Mutational analysis of a nanobody designed against a protein adenylyltransferase

The target is a protein adenylyltransferase, modelled as this sequence: MTGKTTSVPTGKQTKDTAYFTKILRQHLPALSKQYGISYLGIFGSYVRGEQKEDSDLDVLVEFSETPALSKTPDLFEFIGLKQDLSDMLGIKVDLVMKNALKPGIGERIREEVVQV

The starting nanobody, numbered sequentially along its chain, is: QVQLVETGGGLVQAGGSLRLSCAASGRTISKYDIAWFRQAPGTEREFVALIATNGDTAYADSVKGRFVISRDNDKNMAYLQMNSLKSEDTAIYYCGAREHRGYGGRSPSSYPIYWGQGTQVTVSS

A model of the two together, with the target as the first chain:
């Protein structure tokens, strides 16, 4: 730090991409251990600076323990992660799996995503 | 340990509606994510819909816009409203529940999933 005290916000904390990215990076080791995450990124309106007060936070995820010999997408784990991220960040999270991206939209997301 | 019983299945004409109920006992469902799966003969059990403890929902693409999952924690019930039914929706429908303990707990996959016995839904043309 440049010698400036990094203190708790004065009550006017701006919840922007940098705010959410910082929190996610702080918790990523524990999230990775609990949920098996290999990739986490933010995209959408927050990254483009187009967010409104009621905007969801768009989060892109990839899981490190792909069940290559299993056809179980563990949807309980997916929804549990979405819920935990929403509670942690204080915002509704729209969670998207990286391998579920469709052509076209997926290309735009990959161009804008901010990796955590 | 939670026990689950599905009701409301039956025979319905294509285009019709049916409401399934999932009654829980033994534990309150307030800390459980609830899901509906279905299985047709000769197939694997297929995800249909899920409702999390905080009310967030997820749906299979094949049922989006037609099915609505809900829960009533006070009555210890979950529901699946099925509209615009198709012959492809014919299956045994299972209610499943898994405890969600939130961030900092064990992996959700380390908790068992409790299943009901299923209720048959048959959609005739």
């Amino acid at each position: 730090m440049t010698g400036k005290t990094t203190s708790v916000p004065t009550g006017k904390q701006t919840k922007d991409t940098a705010y959410f990215t910082k929190i996610l990076r702080q918790h990523l080791p524990a999230l990775s251990k609990q949920y098996g995450i290999s990739y986490l990124g933010i995209f959408g309106s927050y990254v483009r600076g187009e967010q409104k007060e009621d905007s969801d936070l768009d989060v892109l995820v990839e899981f490190s323990e792909t069940p290559a010999l299993s056809k179980t997408p563990d949807l309980f784990e997916f929804i549990g992660l979405k819920q935990d991220l929403s509670d942690m960040l204080g915002i509704k999270v729209d969670l998207v799996m990286k391998n579920a991206l469709k052509p076209g939209i997926g290309e735009r997301i990959r161009e804008e995503v901010v990796q955590v | 340990q939670v026990q689950l019983v599905e009701t409301g299945g039956g025979l319905v004409q294509a285009g019709g509606s049916l409401r399934l109920s999932c009654a829980a006992s033994g534990r309150t469902i307030s800390k459980y994510d609830i899901a509906w799966f279905r299985q047709a003969p000769g197939t694997e059990r297929e995800f249909v819909a899920l409702i999390a403890t905080n009310g967030d929902t997820a749906y299979a693409d094949s049922v989006k816009g037609r099915f609505v999952i809900s829960r009533d924690n006070d009555k210890n019930m979950a529901y699946l409203q099925m509209n615009s039914l198709k012959s492809e929706d014919t299956a045994i429908y299972y209610c499943g529940a898994r405890e969600h303990r939130g961030y900092g707990g064990r992996s959700p996959s380390s908790y068992p999933i409790y299943w009901g016995q299923g209720t048959q839904v048959t959609v005739s043309s």

All structures and binding outcomes described here are computational predictions, and none has been measured.

The first mutant, G104A in CDR3, leaves computed binding essentially unchanged. The backbones of binder residues 102 and 104 lose their hydrogen bonds to target Q34, but the backbone of binder R106 bonds to it instead, and binder R98 gains a salt bridge with target E77. These exchanges may offset one another. The starting design remains the parent sequence, from which mutants are made until one improves on it.

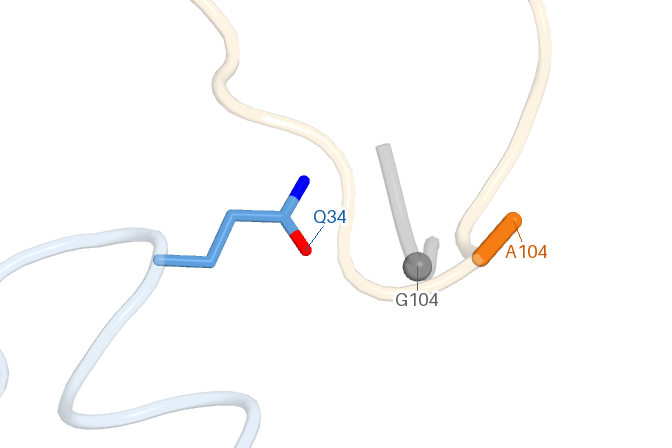
G104A beside target Q34, with the old side chain in gray, the new one in orange and target residues in blue. Throughout, dashed lines are the polar contacts of just the one model drawn; the description keeps to bonds found in a majority of the models.

A52K/G96N, in CDR2 and CDR3, is strongly disfavored by the calculation. In the parent sequence, A52 rests against target Q83 and G96 grazes target F76, whereas the mutant cannot be placed reliably on the target. Larger polar side chains may crowd these small sites, although the effects of the two mutations cannot be separated.

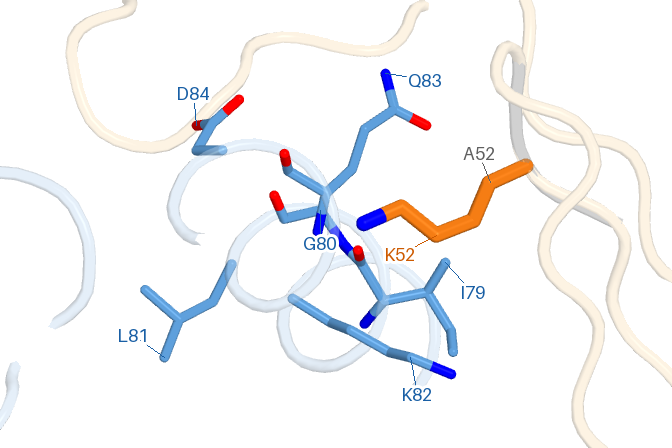
A52K, overlaid on the parent pose, with target residues I79 to D84.

Computed binding also goes down sharply with the CDR3 mutant Y103K/I113V. Binder Y103 lies against target H27, A30, L31, D84 and M88 and hydrogen-bonds to H27, while binder I113 touches target F76. The mutant has no dependable pose. Lysine is plausibly a poor substitute for a ring spanning two helices, but the shorter valine may contribute too.

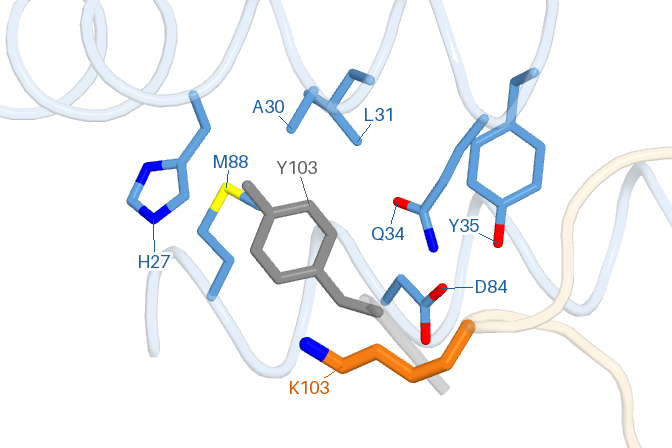
Y103K among target H27, A30, L31, D84 and M88.

R98W, again in CDR3, is disfavored. The arginine forms a salt bridge with target D74 and leans on target F76. Tryptophan offers a broad ring but no charge, so the missing ion pair and the added bulk are both possible causes; the mutant's placement is too uncertain to distinguish them.

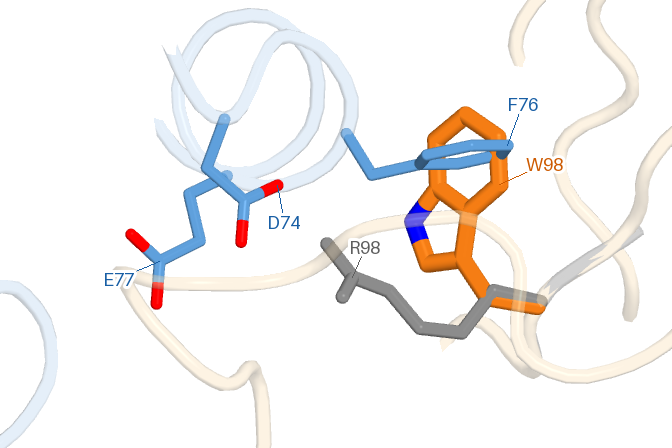
R98W, superimposed on the parent pose, near target D74, F76 and E77.

With H100Y in CDR3, computed binding goes up. The histidine sits over target G80 and hydrogen-bonds to target Q83 and D84. Tyrosine keeps the bond to D84 and lies against all of these residues, while binder D33 takes over hydrogen bonding to Q83. The larger ring probably covers this helix more fully, outweighing a lost backbone bond from binder G102 to target Q34. This mutant becomes the parent sequence.

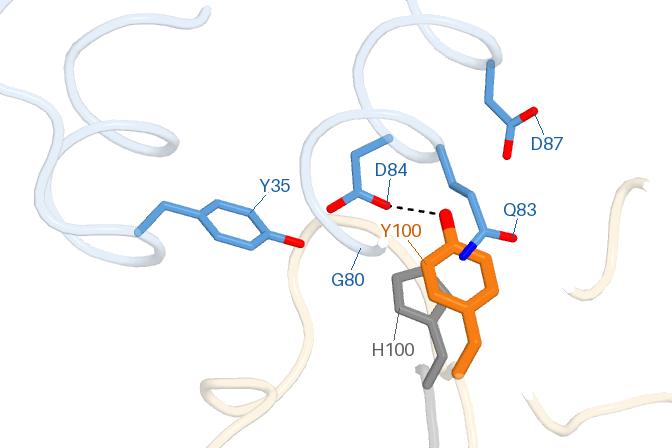
H100Y with target Y35, G80, Q83, D84 and D87.

The calculation strongly disfavors Y103Q/I113E. Binder Y103 still occupies the patch around target H27, L31 and M88, and binder I113 now meets target T72, P73 and F76. No reliable arrangement emerges for the mutant. Both mutations put strongly polar groups against largely nonpolar surfaces, so either could account for the decline.

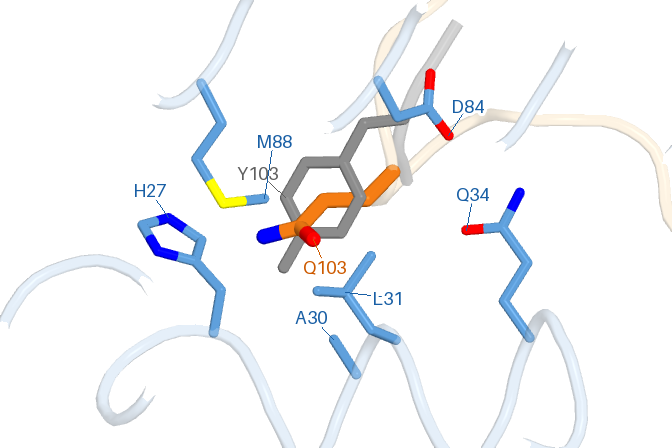
Y103Q and the surrounding target residues, including H27, L31, D84 and M88.

D33N, in CDR1, is favored by the calculation. Asparagine retains the hydrogen bond to target Q83 but gives up the aspartate's contact with target F76, and the nanobody shifts. Target F76 leaves binder A35 for framework residues F37 and F47, binder L50 releases target L75, and binder D56 gains a salt bridge with target K92. Removing the charge appears to permit a pose with better aromatic packing. D33N joins H100Y in the parent sequence.

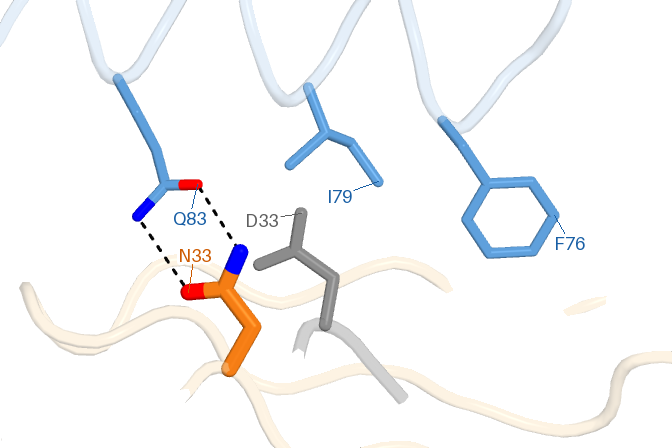
D33N next to target F76, I79 and Q83.

Y103F makes no appreciable difference to computed binding. Phenylalanine preserves the tyrosine's contacts with target H27, L31, D84 and M88 and adds target A30. Its backbone no longer bonds to target D87, and binder A52 parts from target Q83. The ring therefore seems to matter more than the hydroxyl. The parent sequence keeps tyrosine.

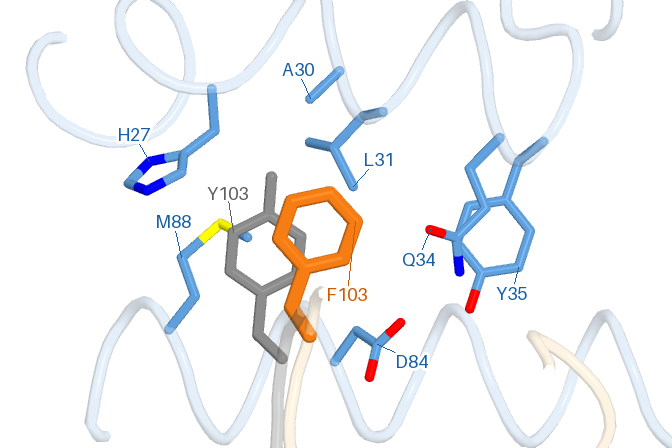
Y103F with target H27, A30, L31, D84 and M88.

The CDR1 mutant A35S is likewise neutral in the calculation and is not retained. In the shifted pose, the alanine has no persistent contact with the target, and serine only brushes target F76. A small change at the margin of the interface presumably has little to act on.

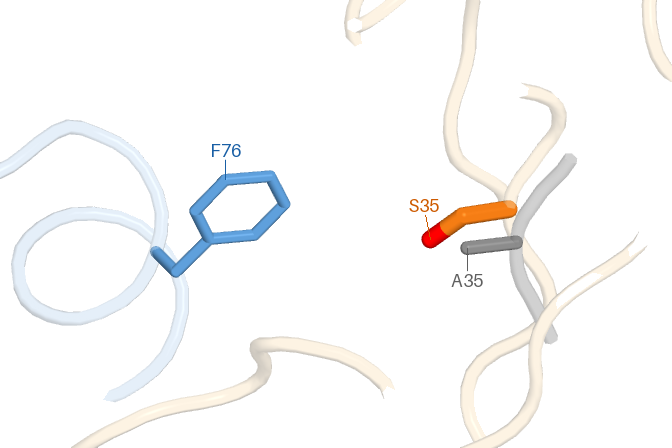
A35S near target F76.

For G104Y/P108I, both in CDR3, computed binding stays about level. The new tyrosine reaches target H27 from a position that had no stable contact, and isoleucine keeps the proline's contacts with target Q34 and Y35 while extending to target E77. The contacts do not explain why this extra packing brings no benefit, and neither mutation is carried forward.

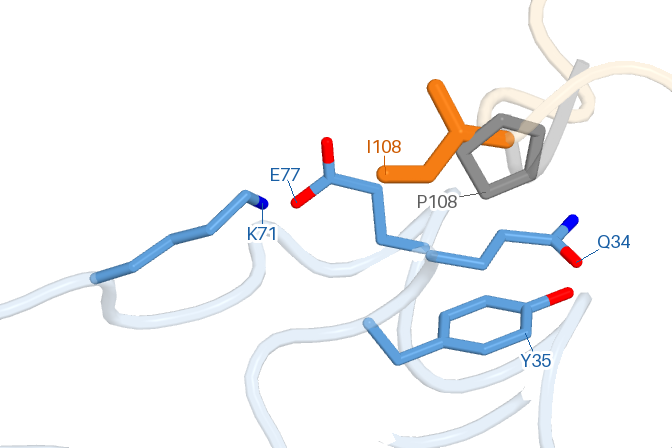
P108I with target Q34, Y35, K71 and E77.

T53L/N54D, in CDR2, raises computed binding. Leucine trades the threonine's hydrogen bond to target Q83 for packing against the same residue, and position 54 exchanges a glancing contact with target S86 for one with target K92. Elsewhere, binder P112 settles against target F76 and binder A52 loses touch with Q83. Nonpolar coverage of the glutamine and attraction between aspartate and lysine could both help, but neither mutation is tested alone. Both enter the parent sequence.

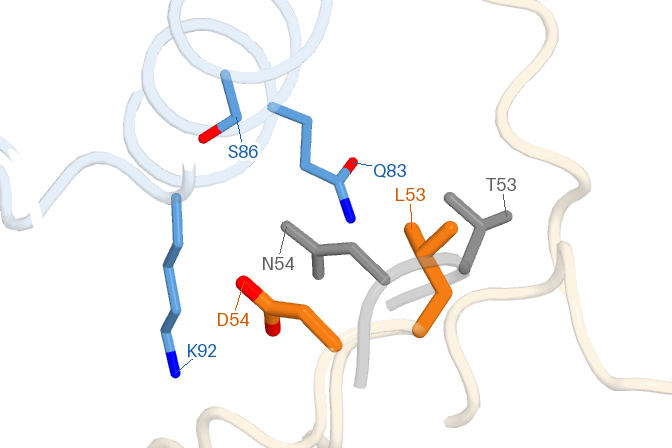
T53L/N54D alongside target Q83, S86 and K92.

Computed binding drops steeply with Y100T. The tyrosine stretches across target Q83, D84 and D87, hydrogen-bonding to the backbone at Q83 and D84 and to the D84 side chain; threonine scarcely reaches Q83. The nanobody also moves, and target F76 leaves binder F37 and F47 for N33 and A35. Taken with H100Y, this suggests that position 100 needs a long, broad side chain to reach and cover the helix.

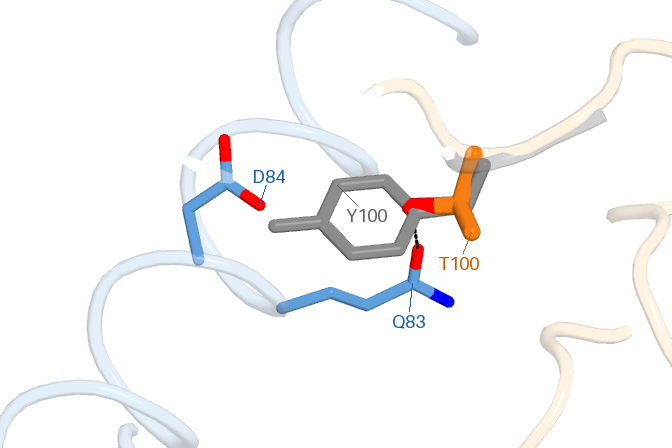
Y100T near target Q83 and D84, with the parent binder overlaid on the mutant pose.

Y103I is disfavored by the calculation. Isoleucine still touches target D84, D87 and M88, but it loses the packing and hydrogen bond that tyrosine makes with target H27 in this parent sequence, along with the backbone bond to D87. Since phenylalanine reached H27 and was tolerated earlier, the likely deficit is the reach and flat shape of the ring, which hydrophobicity alone does not replace.

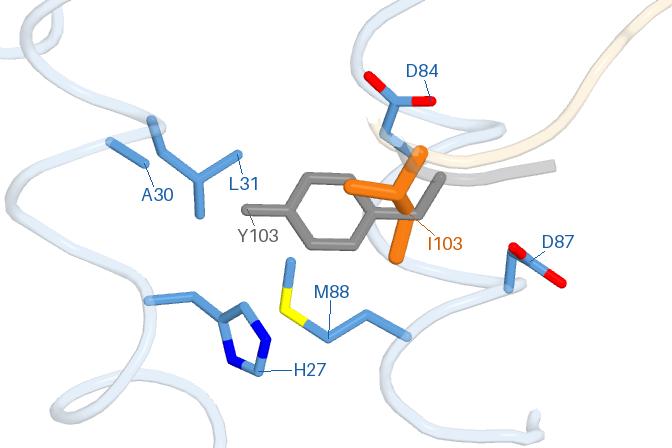
Y103I amid target H27, L31, D84, D87 and M88.

S107F, in CDR3, lowers computed binding. The serine only skims target Q34, and phenylalanine finds no lasting partner. The pose changes, however, so that binder F37, F47 and L50 lose target F76, which meets binder N33 and A35 instead. The bulky ring may act indirectly, by altering how the loop sits.

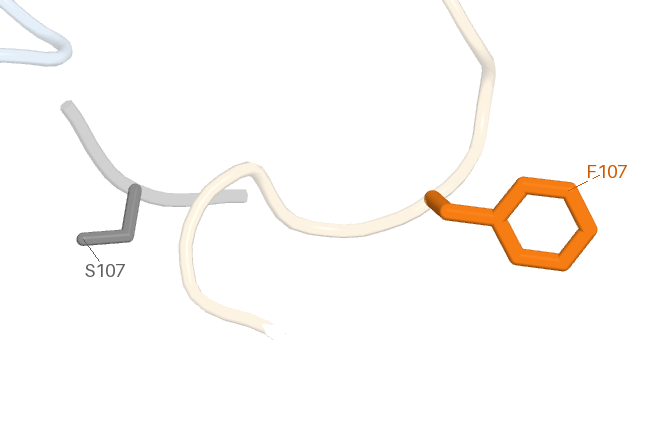
S107F, with the parent binder overlaid on the mutant pose and no target residue close enough to draw.

The CDR2 mutant L53F/D56K is heavily disfavored. Phenylalanine rests on target Q83 as leucine does, but the salt bridges from binder D56 to target K82 and K92 disappear, leaving the new lysine in marginal contact with K82. Binder S110 also loses target I79. Charge reversal beside the target's lysines is the more obvious explanation, although a contribution from L53F cannot be excluded.

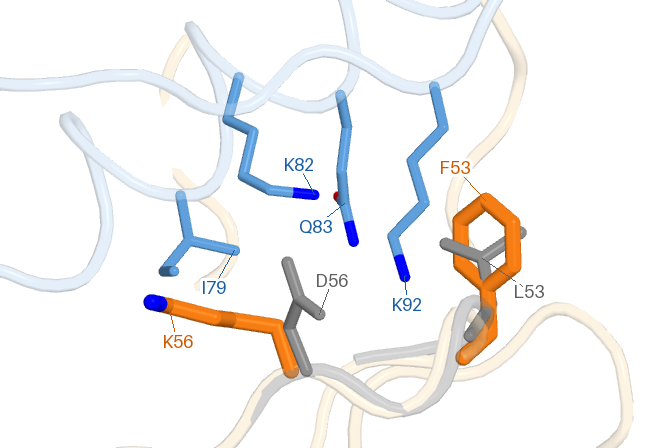
L53F/D56K with target I79, K82, Q83 and K92.

With G102E in CDR3, computed binding goes down. Both glycine and glutamate make only faint contact with target D84 and D87, yet the nanobody shifts, and binder F37, F47 and L50 again release target F76. Repulsion from the target's aspartates, or the loss of glycine's backbone freedom, may drive the rearrangement.

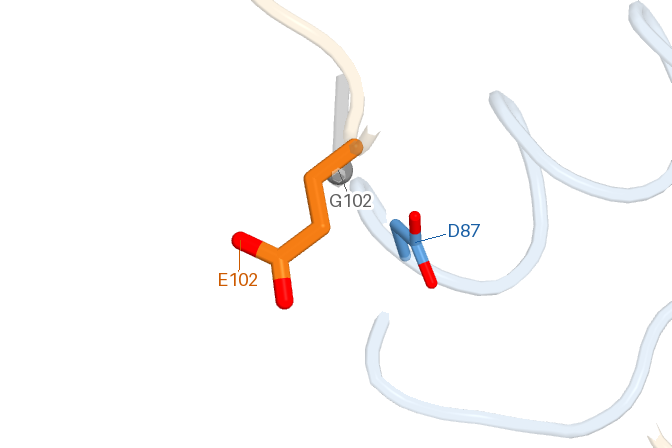
G102E near target D87.

The best design overall is D33N/T53L/N54D/H100Y. The calculation favors it far above the starting nanobody, although confidence in its predicted interface is only moderate.

Its sequence is: QVQLVETGGGLVQAGGSLRLSCAASGRTISKYNIAWFRQAPGTEREFVALIALDGDTAYADSVKGRFVISRDNDKNMAYLQMNSLKSEDTAIYYCGAREYRGYGGRSPSSYPIYWGQGTQVTVSS

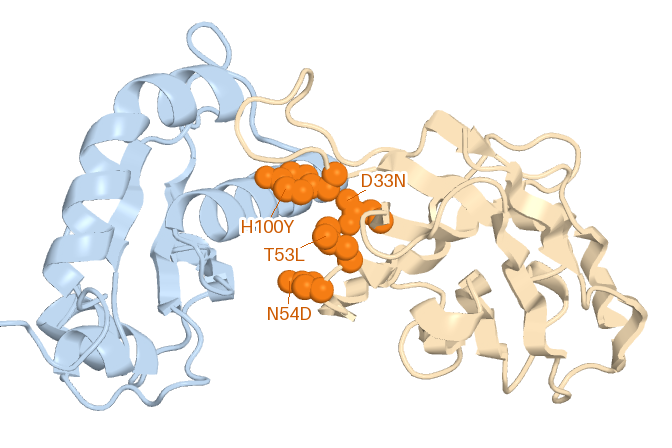
The final complex, with the target in pale blue, the binder in pale orange and the side chains that differ from the start as orange spheres.

The predictions favor a binder that surrounds target F76 with aromatic and other nonpolar side chains. Here these are framework F37 and F47, CDR2 L50, and CDR3 Y111 and P112, with binder F47 and A58 also covering target L75 and binder S110 bonding to the backbone of F76. Neutral asparagine is preferred to aspartate at binder position 33, where it bonds to target Q83 and appears to support this arrangement.

Along the target's helices, the predictions favor tyrosine at binder position 100, lying over target Q83, D84 and D87, and an aromatic ring, either tyrosine or phenylalanine, at position 103 between target H27 and M88. In CDR2, they favor L53 and D54 as a pair and point to an acidic residue at position 56, facing target K82 and K92.

The changes to avoid, according to the calculation, are a short side chain at binder position 100, a nonaromatic one at 103, tryptophan at 98, glutamate at 102, phenylalanine at 107, the A52K/G96N combination and probably a positive charge at 56. Even CDR3 residues that hardly meet the target deserve care, because replacing them can pull the modelled framework away from target F76.